User: A proline in the target's N-terminal tail lies against both a helix and a strand of my 92-residue minibinder. The target is a HigA2-like helix-turn-helix domain-containing protein from Hyphomicrobiales.

Target: MKKPTSTKSSGNVFADLGLPNADEHLIKAEIVLGIAARIKSKGLTQAQASKLIGLAQPDVSKLLRGQFGGYSYERLFGFLVALGERVKIEVSDAKTKKQARVELEMS

Starting binder: GKSPKGIGLVSSLEELEKVLKEELKMDDETVNQILELAKEDLAKIPPQPMKMPARERSYYLIRVEYGGREYVVVVTKGGDEPFFLPEEVINN

A model of the two together, with the target as the first chain:
Amino acid sequence: MKKPTSTKSSGNVFADLGLPNADEHLIKAEIVLGIAARIKSKGLTQAQASKLIGLAQPDVSKLLRGQFGGYSYERLFGFLVALGERVKIEVSDAKTKKQARVELEMS
Amino acid sequence: GKSPKGIGLVSSLEELEKVLKEELKMDDETVNQILELAKEDLAKIPPQPMKMPARERSYYLIRVEYGGREYVVVVTKGGDEPFFLPEEVINN
Repeated sequence: MKKPTSTKSSGNVFADLGLPNADEHLIKAEIVLGIAARIKSKGLTQAQASKLIGLAQPDVSKLLRGQFGGYSYERLFGFLVALGERVKIEVSDAKTKKQARVELEMS
Repeated sequence: GKSPKGIGLVSSLEELEKVLKEELKMDDETVNQILELAKEDLAKIPPQPMKMPARERSYYLIRVEYGGREYVVVVTKGGDEPFFLPEEVINN
């Protein structure tokens, strides 16, 4: 029996878990955290959120528990908009190869 | 082997213990080792507001091999919002 080990995340938990497309998973996770935060700030139940975003209540529950990999950015942004968020996309020139990436900033 | 099975965010050490013993059927020694690591990890994490971006959150991964399968416990702090584990990890 091997002893359990603990390690601190490298900053992307999906990469630490060995998932493909870990950067995409992290961006989607940030969108879903924003969805969850908006639902909480509006005092909505999952049933009420279900009606607003157009997902069946069991699917809302799954989404909020982290089952979001099957959702496109388009759908996830649509959920934010349905909850009253404004989504703004800025495209700018990357000064270095490291800066040439997709980033998400929630306000 | 198979990809690790995530246990996800639990709301308390008591819930974690129950999952490990009752759902995963782990022995008491292994469960106690996992719980001690979780307590240590929780102590290292400052309060984390709900608006904190996922890439800035602190979390720890407790990995254990048990019964020929690898399990991962994700330890973090937050408000009432669950921590995410993608379904692909859980079902593989």

Advisor: That is target Pro4. Every structure and binding effect here is a computed estimate, not a measurement. Each design is compared with the parent sequence, meaning the best so far.

User: Binder Lys51 rests on target Ser107, while binder Phe84 has no steady partner. Which way do K51N and F84Q shift affinity?

Advisor: Neither way; predicted affinity is about unchanged, so the parent sequence stays. Asn51 loses the contact, Gln84 meets target Arg65, and the pose shifts. Losses and gains may cancel.

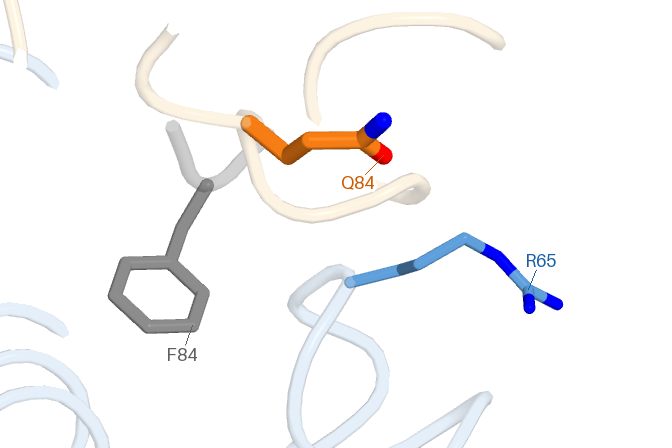
F84Q near target Arg65, with the old binder overlaid on the new pose: old side chain gray, new orange, target residues blue. These views use one predicted model apiece and draw its polar contacts as dashes; only those that persist from model to model count as bonds in the text.

User: Binder Tyr59 touches target Val13 and pairs backbones with Ser9; binder Arg63 bonds to the backbone of target Thr5 and Asp16. How does Y59R with R63H compare?

Advisor: It outperforms the parent sequence in predicted affinity and replaces it. Both backbone pairings survive, while those Val13 and Asp16 contacts go. Elsewhere, binder Arg55 gains a salt bridge to target Asp23 and packing on Leu26. The benefit may be indirect, and neither swap can be credited alone.

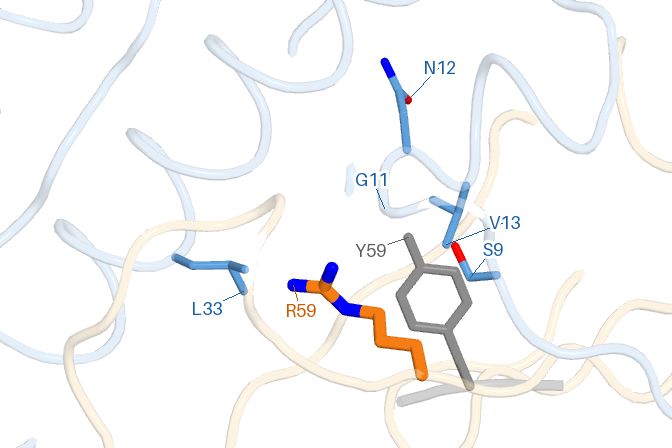
Y59R beside target Ser9, Gly11 and Val13.

User: Binder His63 pairs with target Thr5, and binder Phe84 now leans on target Arg65. Is binding diminished by H63Y with F84W?

Advisor: No, it is predicted to be undiminished, and the parent sequence stays. Tyr63 keeps the backbone bond, and Trp84 spreads over target Ala29, Arg65, Gly66 and Phe68. The wider coverage apparently adds little.

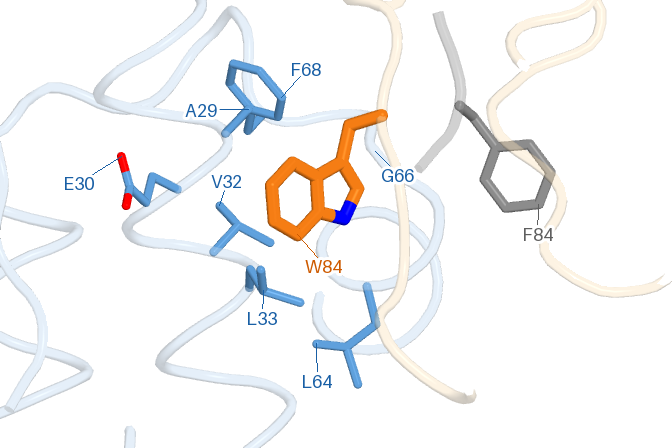
F84W among target Ala29, Gly66 and Phe68.

User: Binder Arg59 pairs with target Ser9, and binder Tyr60 lies against target Lys8. Do R59E and Y60R reduce the hold?

Advisor: Yes, the modelled hold is reduced. Glu59 keeps the pairing and touches target Val13; Arg60 bonds to target Ser6 and contacts Thr7 and Lys8. These contacts do not explain the drop, though the altered charges may suit the site poorly.

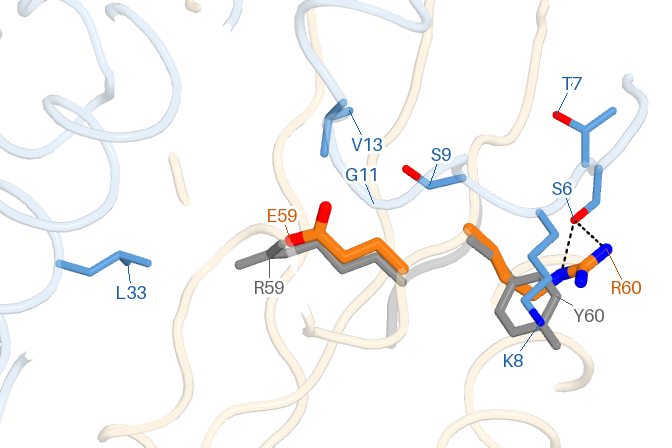
Y60R and R59E along target Ser6, Thr7, Lys8 and Ser9.

User: Binder Ile62 grazes target Pro4, Thr5 and Ser6, and binder Phe84 contacts target Arg65. Do I62E and F84Q impair binding?

Advisor: Yes, predicted binding is severely impaired, and no reliable pose emerges. A charge in the strand that pairs with the target's tail may be disruptive. F84Q is tolerated in the earlier design, but I62E is not tested alone.

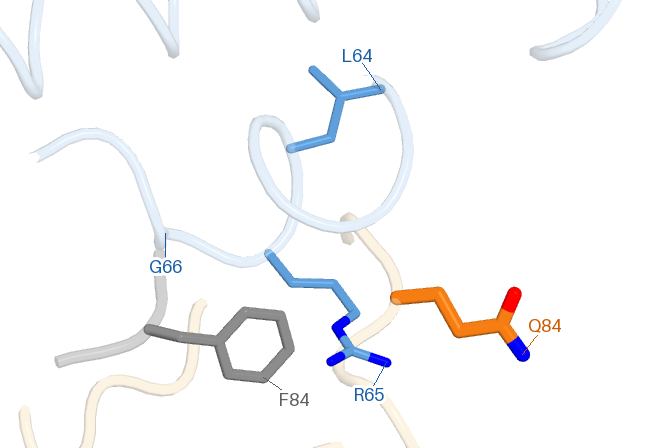
F84Q near target Leu64, Arg65 and Gly66, with the variant overlaid on the earlier pose.

User: Binder Arg59 pairs with target Ser9, and binder Glu65 brushes target Met1 and Lys2. After R59E and E65D, does binding go down?

Advisor: Yes, computed binding goes down sharply. Glu59 keeps its pairing and adds target Val13, while Asp65 still skims target Lys2. Such small contact changes leave the size of the loss unexplained, although both designs with Glu59 fare poorly.

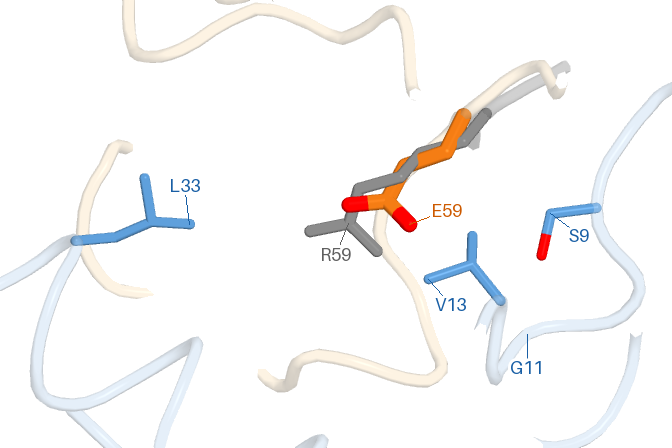
R59E beside target Ser9, Gly11 and Val13.

User: Binder Asp41, in a helix, hydrogen-bonds to target Ser6. Binder Leu61 pairs with target Thr7 and sits against Val13 and Asp16. Which way do D41Q and L61F move affinity?

Advisor: Downward; predicted affinity drops steeply, and the binder's placement becomes uncertain. The ring may crowd a space fitted to leucine, or glutamine may serve target Ser6 poorly.

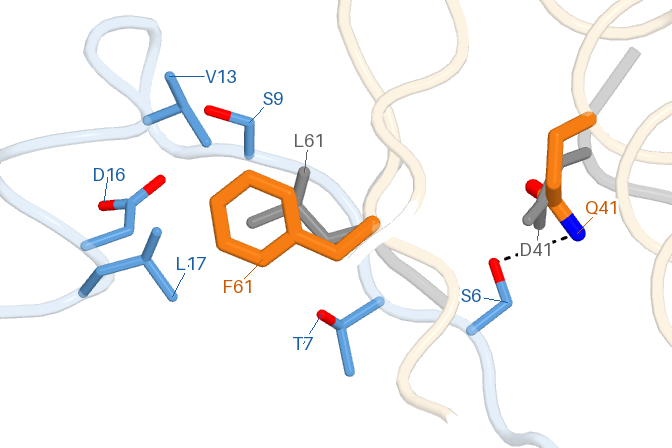
L61F and D41Q with target Ser6, Thr7, Val13 and Asp16.

User: With binder Arg59 on target Ser9 and binder Phe84 on target Arg65, how does R59N plus F84E compare?

Advisor: It falls short of the parent sequence in predicted affinity. Asn59 keeps the backbone bond and Glu84 forms a salt bridge with target Arg65. However, the pose shifts and binder Arg55 leaves target Asp23 and Leu26, which may outweigh the new bridge.

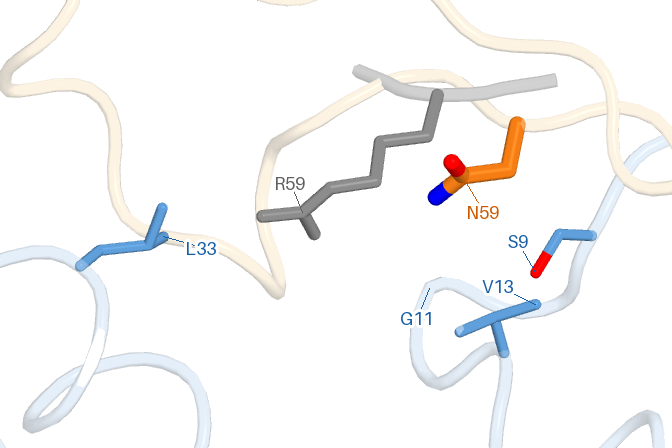
R59N near target Ser9, Gly11 and Val13.

User: Binder Tyr60 touches target Lys8, while binder Glu81 has no lasting contact. Is binding diminished by Y60F with E81A?

Advisor: No, modelled binding is about the same, so neither swap is kept. Phe60 still lies on target Lys8, suggesting the hydroxyl is dispensable, and Ala81 just reaches target Leu33.

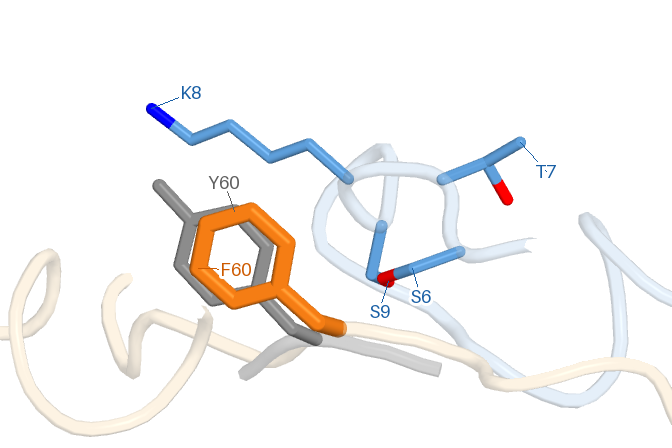
Y60F alongside target Thr7, Lys8 and Ser9.

User: Binder Asp80, in a loop, grazes target Lys40, and binder Phe84 meets target Arg65. Do D80E and F84W loosen the hold?

Advisor: No, the expected hold is unaffected, and the parent sequence stays. The longer Glu80 forms a salt bridge with target Lys40, and Trp84 settles on target Ala29 and Leu33. Competition from water may limit the bridge's value.

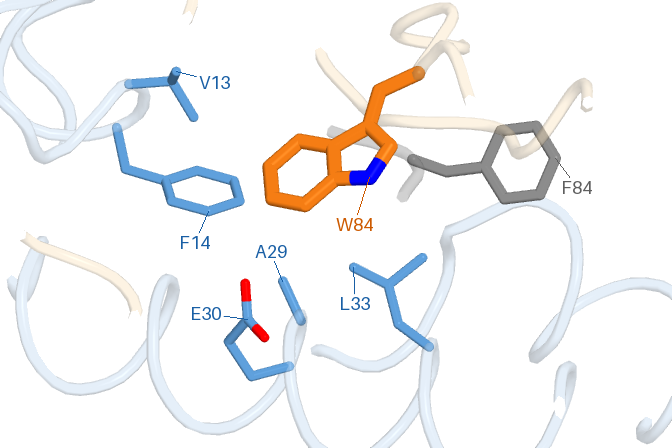
F84W near target Ala29 and Leu33, with the old binder overlaid on the new pose.

User: Binder Tyr60 rests on target Lys8, and binder Glu65 skims target Met1 and Lys2. Do Y60T and E65W impair binding?

Advisor: No, predicted binding is left intact, with no gain to carry forward. Thr60 lightly contacts target Ser6 through Ser9, and Trp65 brushes the same residues as before. This strand may depend more on its backbone than on these two side chains.

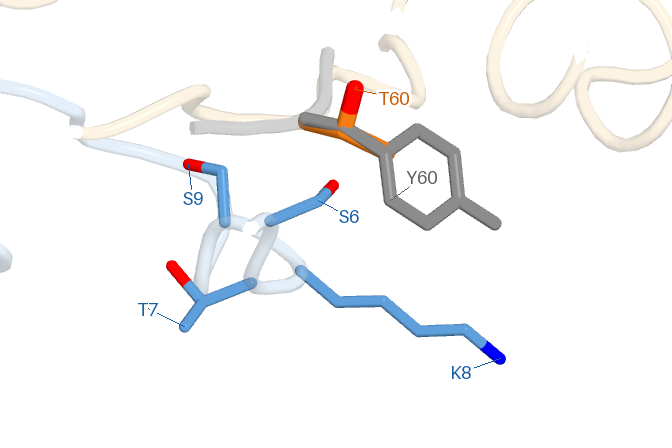
Y60T along target Ser6 through Ser9.

User: Binder Ile34 presses on target Pro4, and binder Ala54 on Leu26 and Glu30 of a target helix. Does binding go down after I34K and A54N?

Advisor: Yes, it is predicted to go far down, with no dependable pose. Lysine may spoil the nonpolar contact with the proline, or asparagine may not fit where alanine does.

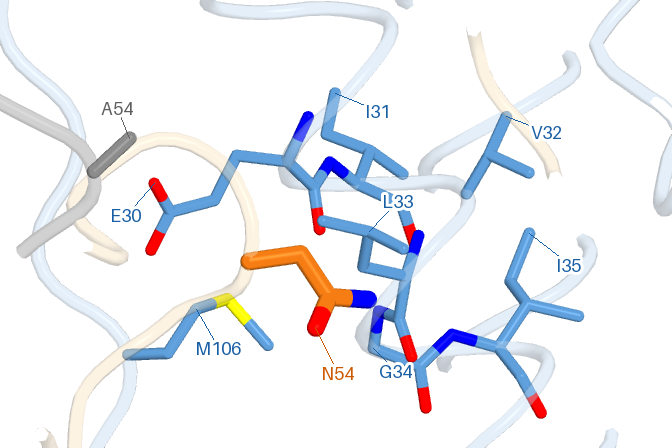
A54N near target Glu30, Leu33 and Met106, with the variant overlaid on the earlier pose.

User: Binder Asp41 bonds to target Ser6, and binder Leu85 nestles against target Phe14 and Leu17. Predict how D41R and L85F shift affinity.

Advisor: Downward; affinity is expected to drop. Arg41 still bonds to target Ser6, but Phe85 lies on target Gly66 in a shifted pose. Giving up two hydrophobic partners may contribute, though the swaps are not separated.

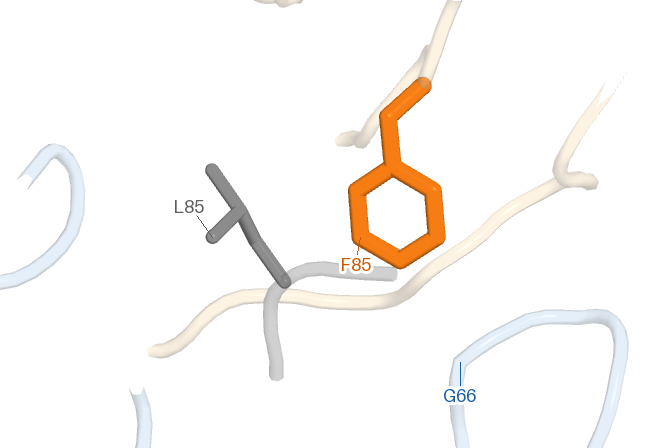
L85F by target Gly66, with the old binder overlaid on the new pose.

User: Binder Leu61 contacts target Thr7, Val13 and Asp16, and binder Phe84 contacts target Arg65. How does L61E with F84Q compare?

Advisor: It falls far short of the parent sequence in predicted affinity, and no trustworthy pose results. Both designs that replace Leu61 fare badly, suggesting a need for a modest nonpolar side chain, though each carries a second swap.

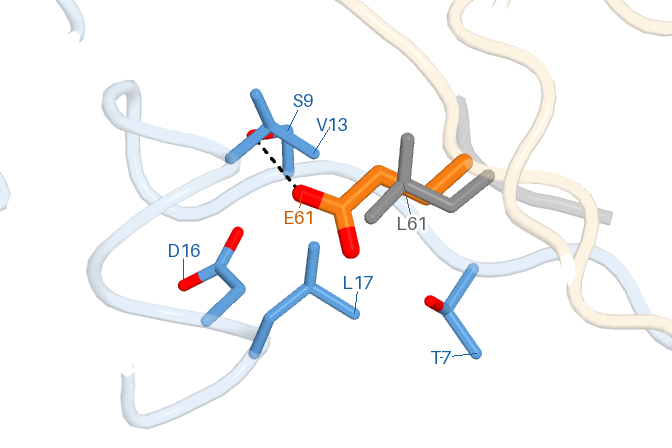
L61E among target Thr7, Val13, Asp16 and Leu17.

User: On the binder's fourth strand, Phe83 only grazes target Leu33, and binder Glu87 has no steady partner. Is binding diminished by F83W with E87L?

Advisor: No, predicted binding is greatly enhanced, and this becomes the parent sequence. Trp83 covers Leu33, Ala36 and Ala37 on a target helix, while Leu87 brushes target Phe14 and Leu17. The pose shifts, bringing the binder's own Pro4 onto target Phe14, Leu19 and His25. Together, the swaps probably bury more nonpolar surface.

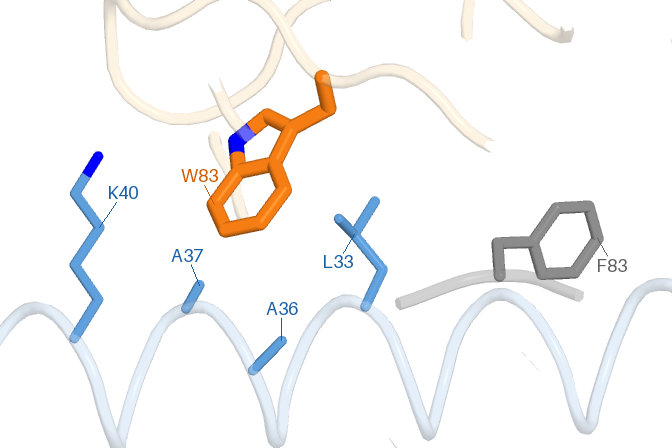
F83W with target Leu33, Ala36, Ala37 and Lys40, with the old binder overlaid on the new pose.

User: Binder Lys51 now forms a salt bridge with target Glu85, sits near Arg38, and touches Met106 and Ser107. Binder Ser58 skims target Lys8. Do K51H and S58E reduce the hold?

Advisor: No, the modelled hold is unaffected, and the parent sequence stays. His51 retains target Met106 and Ser107, and Glu58 hardly engages target Lys8. Losing the bridge may be offset by less repulsion from target Arg38.

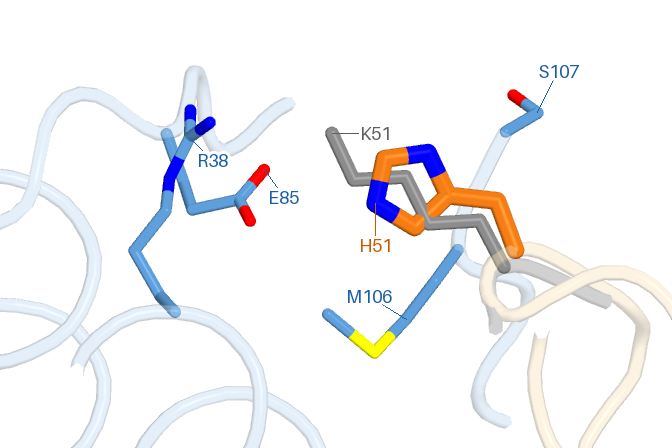
K51H amid target Arg38, Glu85, Met106 and Ser107.

User: The backbone of binder Gly6 bonds to target Gln67, and binder Glu81 now forms a salt bridge with target Lys40. Do G6P and E81I impair binding?

Advisor: Yes, predicted binding is impaired. Pro6 touches target Gly66, and Ile81 meets target Lys40 without a bridge. Binder Ile7 and Leu9 lose their backbone bonds to target Arg65 and Leu64. Proline's rigidity may distort that stretch, and the lost charge may also matter.

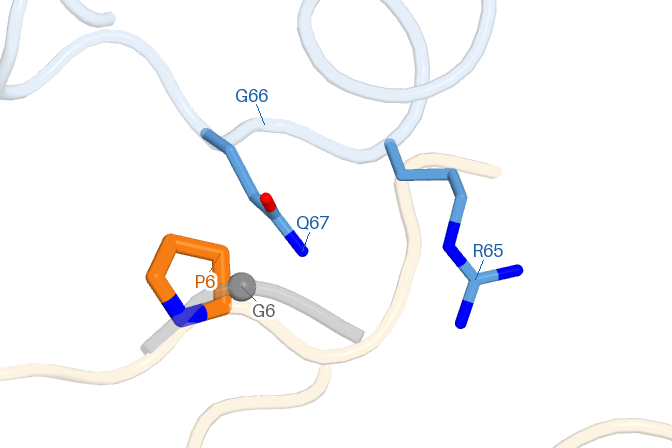
G6P beside target Arg65, Gly66 and Gln67.

User: Binder Arg55 lies near the like-charged target Arg101, and binder Trp83 covers target Leu33, Ala36 and Ala37. After R55W and W83H, does binding go down?

Advisor: Yes, computed binding goes down sharply. Trp55 finds target Glu103, but His83 makes no lasting contact, and binder Met52 loses its backbone bond to target Met106. The smaller, more polar histidine plausibly leaves the helix patch bare, though R55W may share the blame.

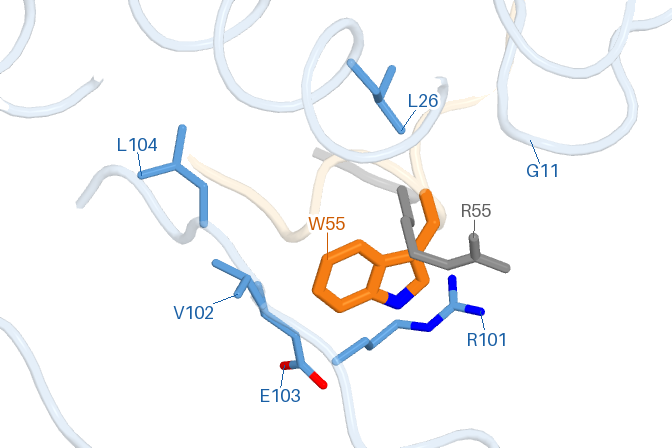
R55W near target Arg101, Glu103 and Leu104.

User: Which design ranks highest overall?

Advisor: The one carrying Y59R, R63H, F83W and E87L. It is predicted to bind far better than the start, with a confidently modelled interface.

Its sequence: GKSPKGIGLVSSLEELEKVLKEELKMDDETVNQILELAKEDLAKIPPQPMKMPARERSRYLIHVEYGGREYVVVVTKGGDEPWFLPLEVINN

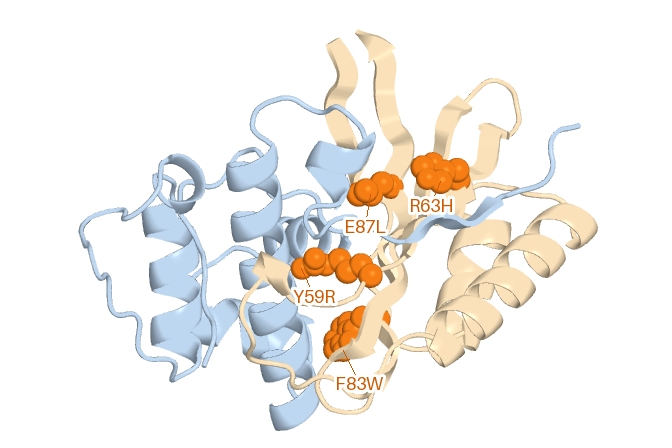
The whole final complex, with the target pale blue, the binder pale orange and side chains that differ from the start as orange spheres.

User: What does this target want from a binder?

Advisor: The predictions favor backbone pairing supported by nonpolar packing, though paired swaps make each position's role an inference. Binder residues 59, 61 and 63 pair with target Ser9, Thr7 and Thr5, and do best as arginine, leucine and histidine, with tyrosine tolerated at 63. In the best design, binder Arg59 also forms a salt bridge with target Glu30. Binder Ile34 supplies a nonpolar rest for target Pro4, and binder Asp41 a hydrogen bond for target Ser6.

Beyond the tail, the favored binder has a large aromatic at 83 over target Leu33, Ala36 and Ala37, together with leucine at 87. The stretch after binder Gly6 pairs with target Leu64 and Arg65, while binder Met52 and the small Ala54 pair with target Met106 and Leu104.

Binder positions 51, 60 and 84 accept several side chains, and added salt bridges bring no clear gain. The predictions disfavor designs with a charge at binder position 34, 61 or 62, glutamate or asparagine at 59, phenylalanine at 61 or 85, proline at 6, or a small polar ring at 83.